# Fitting a nanobody to a RelE/ParE family toxin

A surface that mixes oily side chains with charged ones poses a chemical problem: a binder must cover the nonpolar parts without stranding charges away from water. The site considered here, on a type II toxin-antitoxin system RelE/ParE family toxin from Actinomycetes, set leucine, isoleucine and methionine among arginines and aspartates.

Target sequence: MSWAVRYAPRAAKALRKLDKPVARRVTDAMHRLAEREDPASACKALSGPLVGMWRLRVGDYRVIMDIRRSELIIIALDVGHRSTAYDD

Starting nanobody: ELQLVESGGGLVQAGGSLTVSCAASGFTISDYLMGWSRQAPGKERELVAAITQIGSTNYADTVKGRFTISRDNAKNTLYLQMNSLKPEDTAMYYCAKYDPFSDDGAAYWGQGTQVTVSG

All structures and outcomes described here were predicted by a model and remain unverified by experiment. Residues are numbered sequentially along each chain, without an antibody numbering scheme.

Initially, the nanobody's CDR1 loop reached Arg10 on a target helix, while CDR2 and CDR3 met the target's strands. All three also touched the target loop around Pro49.

## CDR2 and the target's strands

The first mutant, T52N/S56R, changed two CDR2 residues. Thr52 had only grazed target Met53, and Ser56 had brushed target Met53, Asp66 and Arg68. For this variant, the predicted strength of binding grew greatly, and it became the current lead.

Asn52 rested on Met53 and hydrogen-bonded to Asp66, while Arg56 lay against target Gly52 and formed a salt bridge with Asp66. Binder Gln53 also reached target Leu77. Giving the aspartate polar partners probably helped, though neither swap was tested alone.

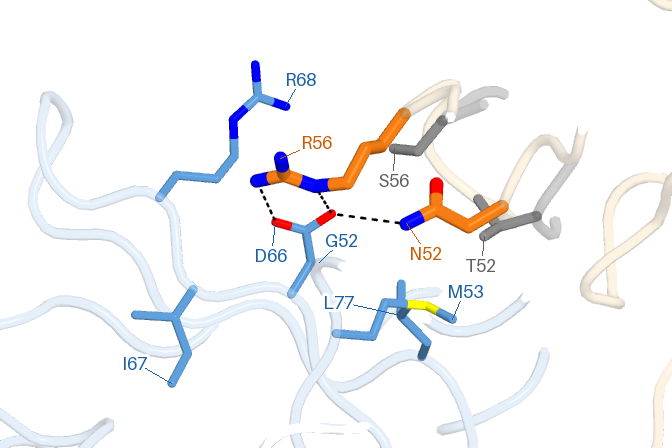
T52N/S56R near target Gly52, Met53 and Asp66, with old side chains gray, new ones orange and target residues blue. Each close-up shows one of several predicted models, with close polar atoms joined by dashes; a bond that most other predictions lack is treated as absent in the text.

N52I/N58L replaced that new asparagine along with binder Asn58, which had skimmed target Gly48, Pro49 and Val51. Modelled recognition of the target was poorer than in the current lead.

Ile52 touched target Met53, Asp66 and Leu77, while Leu58 hardly reached Val51. An isoleucine side chain cannot donate a hydrogen bond, so it may have covered the Asp66 carboxylate without compensating for displaced water.

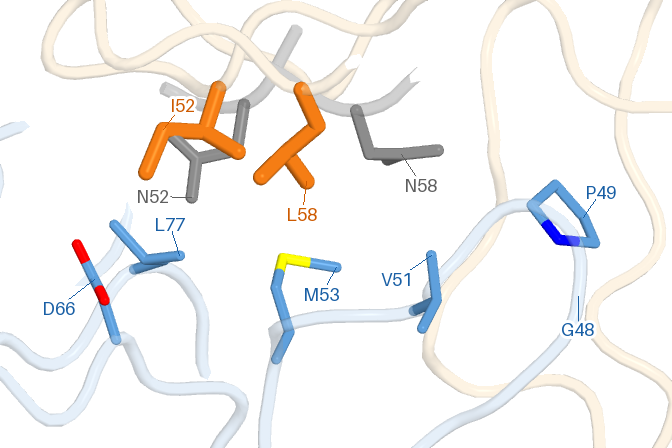
N52I/N58L with target Val51, Met53, Asp66 and Leu77.

I54F/Y98W enlarged binder Ile54, which lay on target Asp66, Ile75 and Leu77, and binder Tyr98, which lay on target Pro49. The pair was roughly neutral with respect to predicted affinity and was not kept.

The nanobody shifted, placing Phe54 among target Arg10, Leu50, Met53, Ile64, Leu77 and Asp78 and leaving Trp98 without a lasting partner. Gains and losses apparently cancelled.

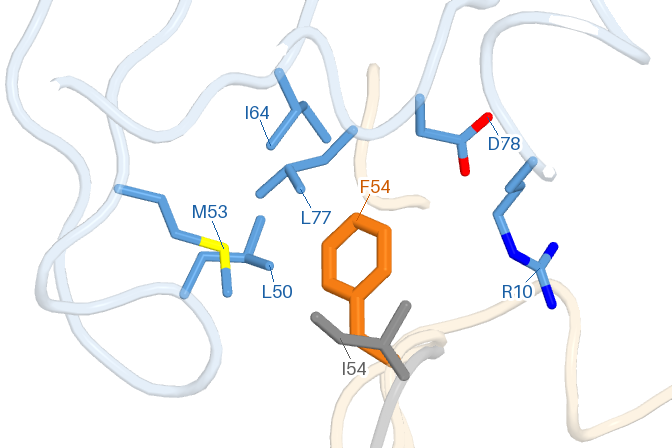
I54F near target Arg10, Met53 and Leu77, with the old binder laid onto the new pose.

I54N/F101N put asparagine in place of the same Ile54 and of binder Phe101, whose ring sat against target Arg62, Ile64, Asp78, Val79 and Gly80. For computed binding, this was very harmful.

No reliable bound arrangement emerged. Removing two hydrophobic side chains plausibly cost too much buried nonpolar surface, but their shares could not be separated.

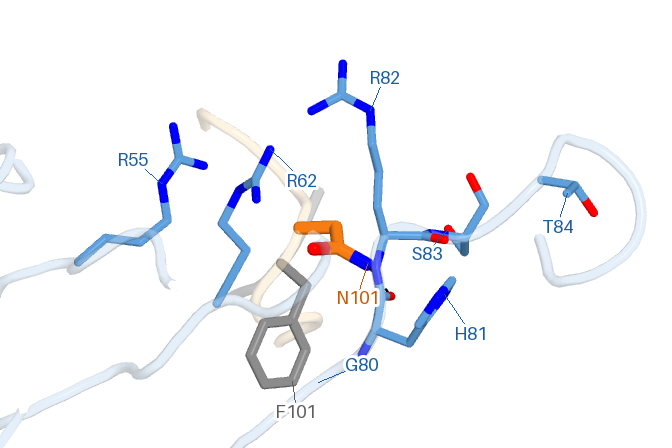
F101N with target Arg55, Arg62 and Gly80.

## The rim at target Pro49 and Arg10

N58V/Y98W altered two binder residues beside target Pro49, the loosely engaged Asn58 and the more closely seated Tyr98. With these swaps, engagement with the target was expected to be severely impaired.

Val58 only brushed target Val51, and Trp98 covered target Pro49 and Leu50. These contacts did not explain so large a loss.

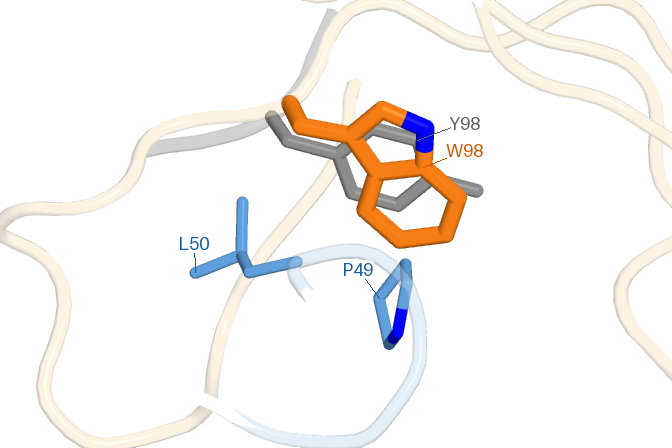
Y98W with target Pro49 and Leu50.

In CDR1, D31S/Y32F replaced Asp31 and Tyr32, which both leaned on target Arg10, the tyrosine also hydrogen-bonding to it. The predicted strength of binding persisted, and the current lead stayed unchanged.

Ser31 scarcely reached the arginine, while Phe32 kept contact without the hydrogen bond. That bond seemed to be worth little, as often happens where water can substitute.

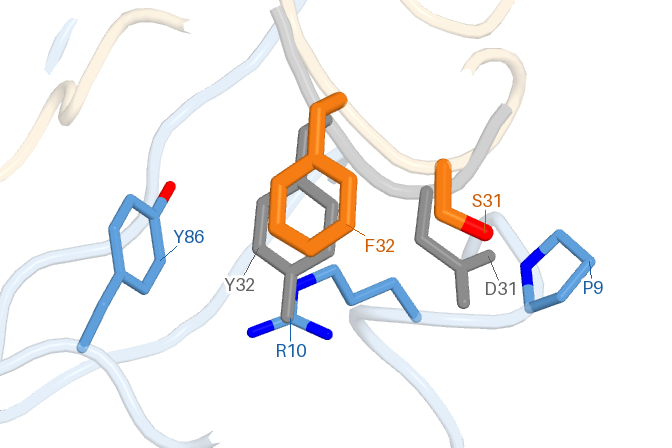
D31S/Y32F with target Pro9, Arg10 and Tyr86.

## The strand face and its edges

The single swap I54V shortened the binder side chain lying on target Asp66, Ile75 and Leu77. Modelled recognition improved over the current lead, and this mutant took its place.

Val54 kept those neighbors, and its backbone hydrogen-bonded to target Arg68. Binder Asn58 also gained a hydrogen bond to the backbone of target Gly48. Shedding one carbon while staying hydrophobic may have let CDR2 settle more comfortably.

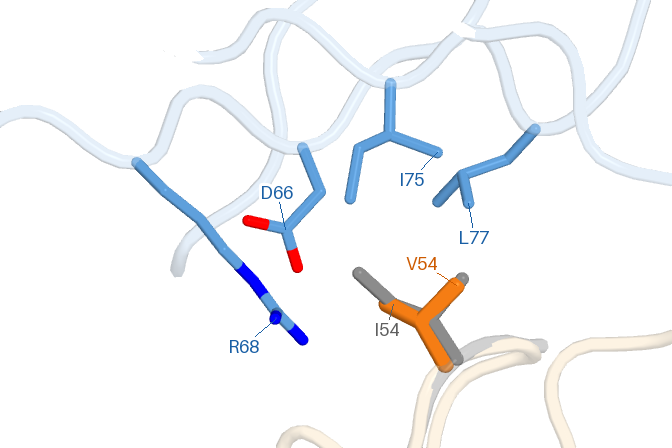
I54V with target Asp66, Arg68, Ile75 and Leu77.

D31Y/P100L changed binder Asp31, on target Arg10, and binder Pro100, on target Ile64. The swaps were about neutral for predicted affinity and were set aside.

Tyr31 spread across target Pro9 and Arg10, and Leu100 stayed on Ile64, but binder Asn58 lost its new hydrogen bond. The larger side chains apparently brought no net advantage.

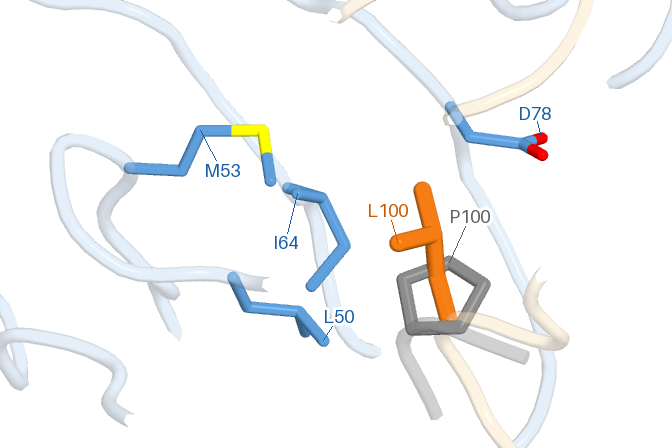
P100L with target Leu50, Met53 and Ile64.

Y32F/F101L removed the binder hydroxyl beside target Arg10 and the binder ring lying on target Arg62, Ile64 and Asp78 through Gly80. For computed binding, the combination was harmful.

Leu101 kept the ring's neighbors and added a backbone hydrogen bond to Arg62, but binder positions 32 and 58 lost their hydrogen bonds and Asn52 left target Met53. Since Y32F had been tolerated alongside D31S, suspicion fell on leucine as a poorer fit than a broad, flat ring.

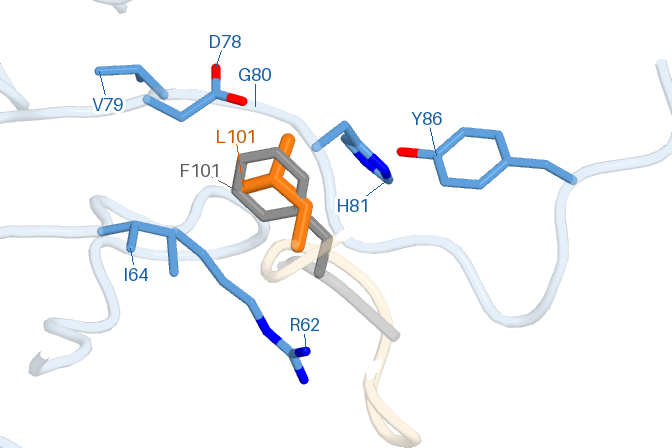
F101L with target Arg62, Ile64, Asp78 and Gly80.

L33W/F101K put a charge in place of that same ring and enlarged binder Leu33, which nestled against target Pro49, Leu50 and Met53. Once the binder took on both swaps, its predicted engagement was badly impaired.

The model could not place it with confidence. Crowding by tryptophan and burial of the lysine's charge were both possible causes.

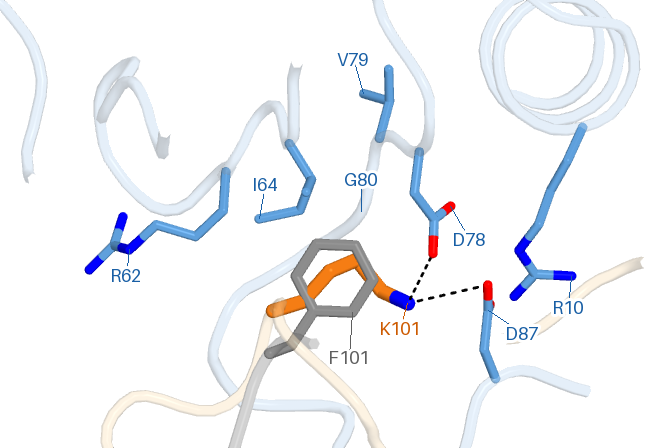
F101K with target Arg62, Ile64 and Asp78.

D31E/Y98F lengthened the binder's acid beside target Arg10 and took the hydroxyl off its tyrosine on target Pro49. The computed strength of binding held steady, so the current lead remained.

Glu31 formed a salt bridge with Arg10 and Phe98 stayed on Pro49, while the hydrogen bond from binder Asn58 disappeared. Salt bridges at an interface's edge often barely repay the cost of shedding water, which may have applied here.

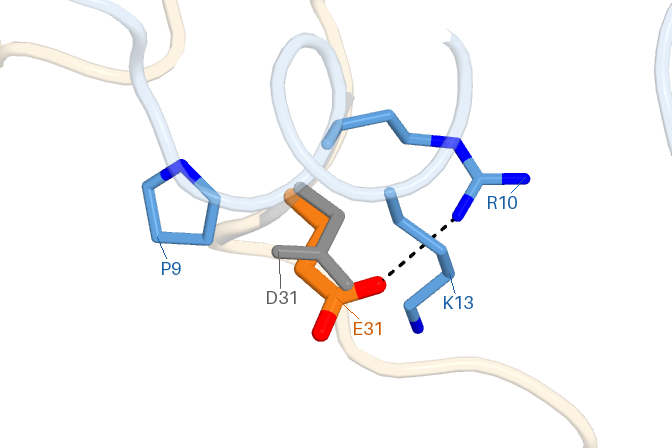
D31E with target Pro9, Arg10 and Lys13.

D31G/F101R removed the binder's Asp31 side chain from beside target Arg10 and exchanged the ring over target Arg62, Ile64 and Asp78 through Gly80 for arginine. Predicted recognition was poorer than in the current lead.

Gly31 made little contact. Arg101 formed salt bridges with target Asp78 and Asp87 and hydrogen-bonded to the backbone of target His81, but also approached the positive Arg10. Repulsion and lost aromatic packing may have outweighed the new polar bonds.

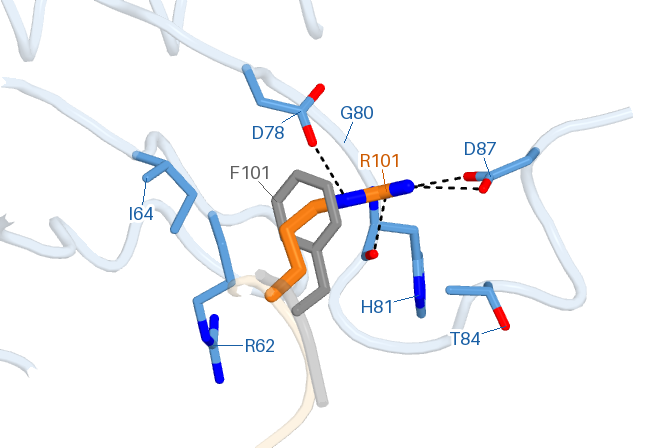
F101R with target Asp78, His81 and Asp87.

## CDR3 around target Ile64

P100I/A106K replaced binder Pro100, which sat on target Ile64, and binder Ala106, which had no regular contact with the target. The pair enhanced predicted affinity, and this mutant became the current lead.

Ile100 remained on Ile64, Lys106 found no stable partner, and binder Arg56 gained a hydrogen bond to the backbone of target Gly52. Isoleucine may have fitted better or relaxed a loop constrained by proline, although an indirect effect of the lysine was possible.

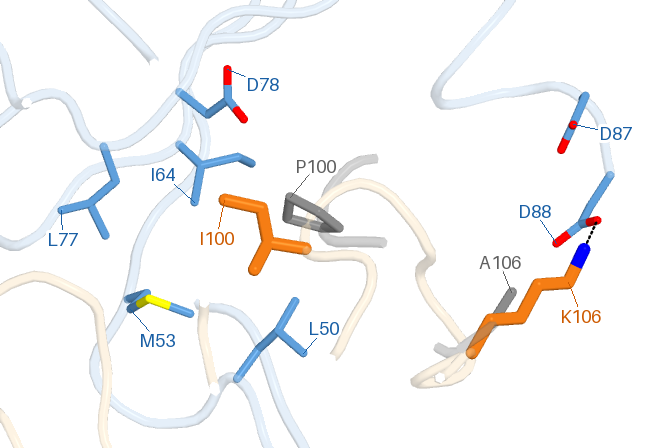
P100I/A106K with target Ile64, Leu77, Asp87 and Asp88.

I100V/G105S trimmed the new isoleucine on target Ile64 and added a side chain to binder Gly105, which had grazed target Pro49. For modelled binding, this was strongly detrimental.

Val100 touched target Leu50 and Ile64, and Ser105 pressed on Pro49, but binder Arg56 lost its bond to target Gly52. The contacts hardly accounted for the size of the drop. Perhaps the loop needed a backbone shape that glycine adopts most easily.

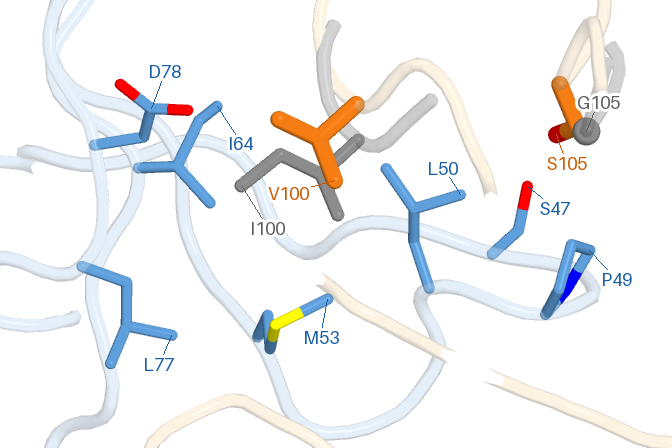
I100V/G105S with target Pro49, Leu50 and Ile64.

## Around target Asp66 and Met53

R56F/F101W replaced binder Arg56, bonded to target Gly52 and Asp66, and binder Phe101, now on target Ile64 and Asp78 through Gly80. With these swaps, engagement was expected to be greatly impaired.

Phe56 only skimmed target Asp66 and Arg68, whereas Trp101 kept the old ring's contacts and added target Arg62. Losing a polar partner for Asp66 was a plausible cause, though the tryptophan's bulk could also have contributed.

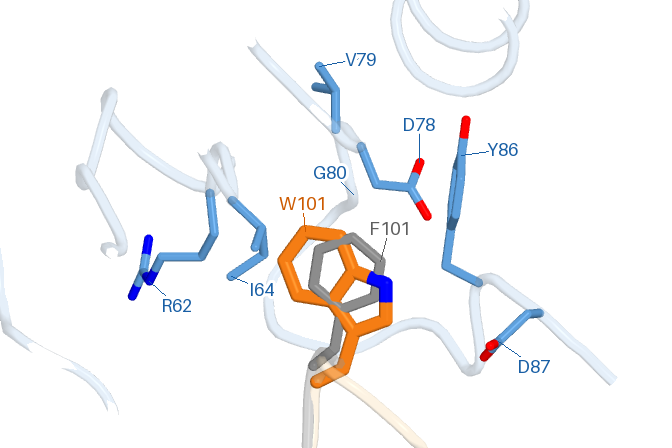
F101W with target Arg62, Ile64, Asp78 and Gly80.

R56S/K106A restored two starting residues. Binder Arg56 had paired with target Asp66 while lying near the similarly charged target Arg68, and binder Lys106 had lacked a partner. Predicted binding strength persisted, and the current lead was retained.

Ser56 hydrogen-bonded to both Asp66 and Arg68, and the backbone of binder Val54 bonded to Arg68. These bonds and reduced repulsion probably offset the missing salt bridge. The result also hinted that Asn52 and Ile100 had mattered more than their companion swaps.

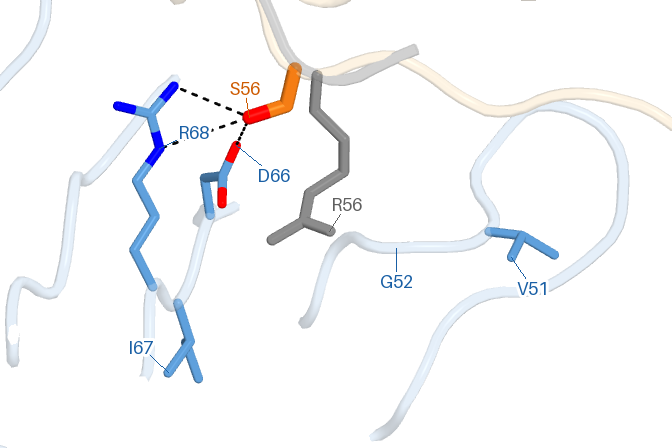
R56S with target Gly52, Asp66 and Arg68.

L33F/V54Y introduced rings at binder Leu33, on target Leu50 and Met53, and binder Val54, on target Asp66, Ile75 and Leu77. Computed recognition was far poorer than in the current lead.

No dependable binding geometry was found. Crowding was a reasonable guess, since earlier mutants with a ring at either position had also moved or lost their placement.

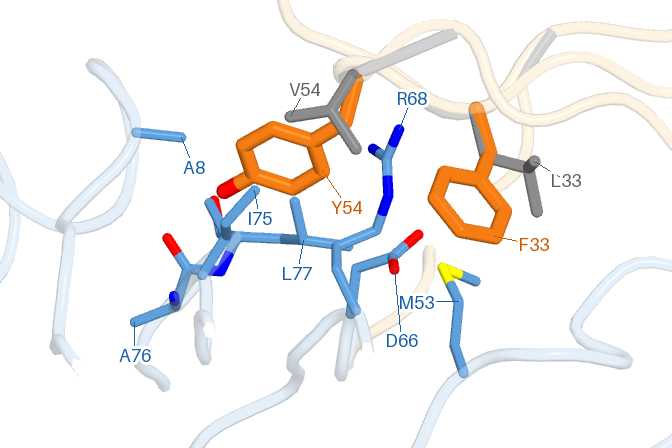
L33F/V54Y near target Met53, Asp66 and Leu77, with the mutant laid onto the earlier design's pose.

D31Q/N52M changed binder Asp31, against target Arg10, and binder Asn52, which touched target Met53 and hydrogen-bonded to target Asp66. The swaps sharply reduced predicted affinity.

The nanobody moved: Gln31 hydrogen-bonded to Arg10, Met52 lay on target Leu50 and Met53, and binder Tyr32 lost its hold on Arg10. As with isoleucine, a nonpolar residue at position 52 gave up the bond to Asp66, which may have helped position CDR2.

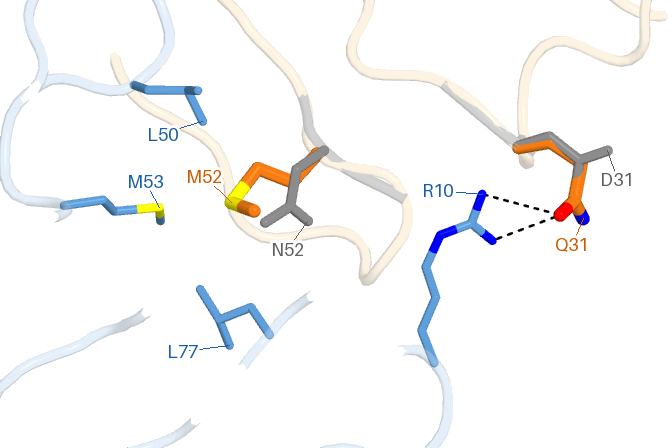
D31Q/N52M near target Arg10, Leu50 and Met53, with the old binder laid onto the new pose.

## The whole interface

The best design carried T52N/I54V/S56R/P100I/A106K. It had a confidently modelled interface and was predicted to bind far better than the starting nanobody.

Final sequence: ELQLVESGGGLVQAGGSLTVSCAASGFTISDYLMGWSRQAPGKERELVAAINQVGRTNYADTVKGRFTISRDNAKNTLYLQMNSLKPEDTAMYYCAKYDIFSDDGKAYWGQGTQVTVSG

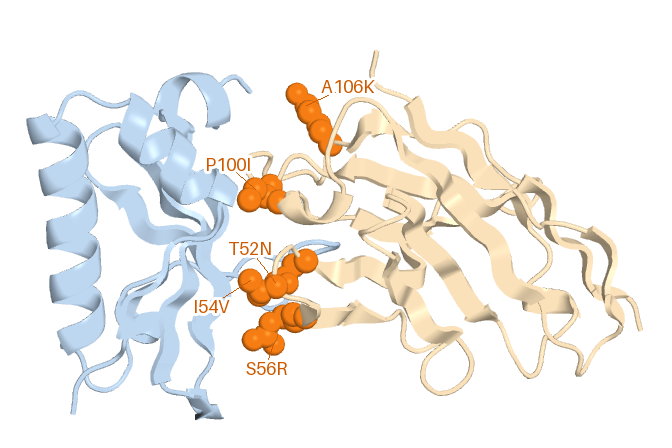
The final complex, with the target pale blue, the binder pale orange and side chains that differ from the start as orange spheres.

The predictions favored a closely sized hydrophobic center on the binder: Leu33 on target Leu50 and Met53, a compact Val54 on target Ile75 and Leu77, and Ile100 and Phe101 around target Ile64. Beside it, they favored hydrogen-bond donors for target Asp66, namely asparagine at binder position 52 and arginine or serine at 56. Binder Asp103 paired with target Arg55 but was never varied. The rim was more forgiving, accepting several residues at binder position 31 and either tyrosine or phenylalanine at 32 and 98.

Most warnings came from paired swaps, so individual blame remained uncertain. Within that limit, the predictions argued against replacing the binder's Phe101, putting rings at 33, placing nonpolar side chains at 52, 56 or 58, and shortening Ile100 while replacing Gly105.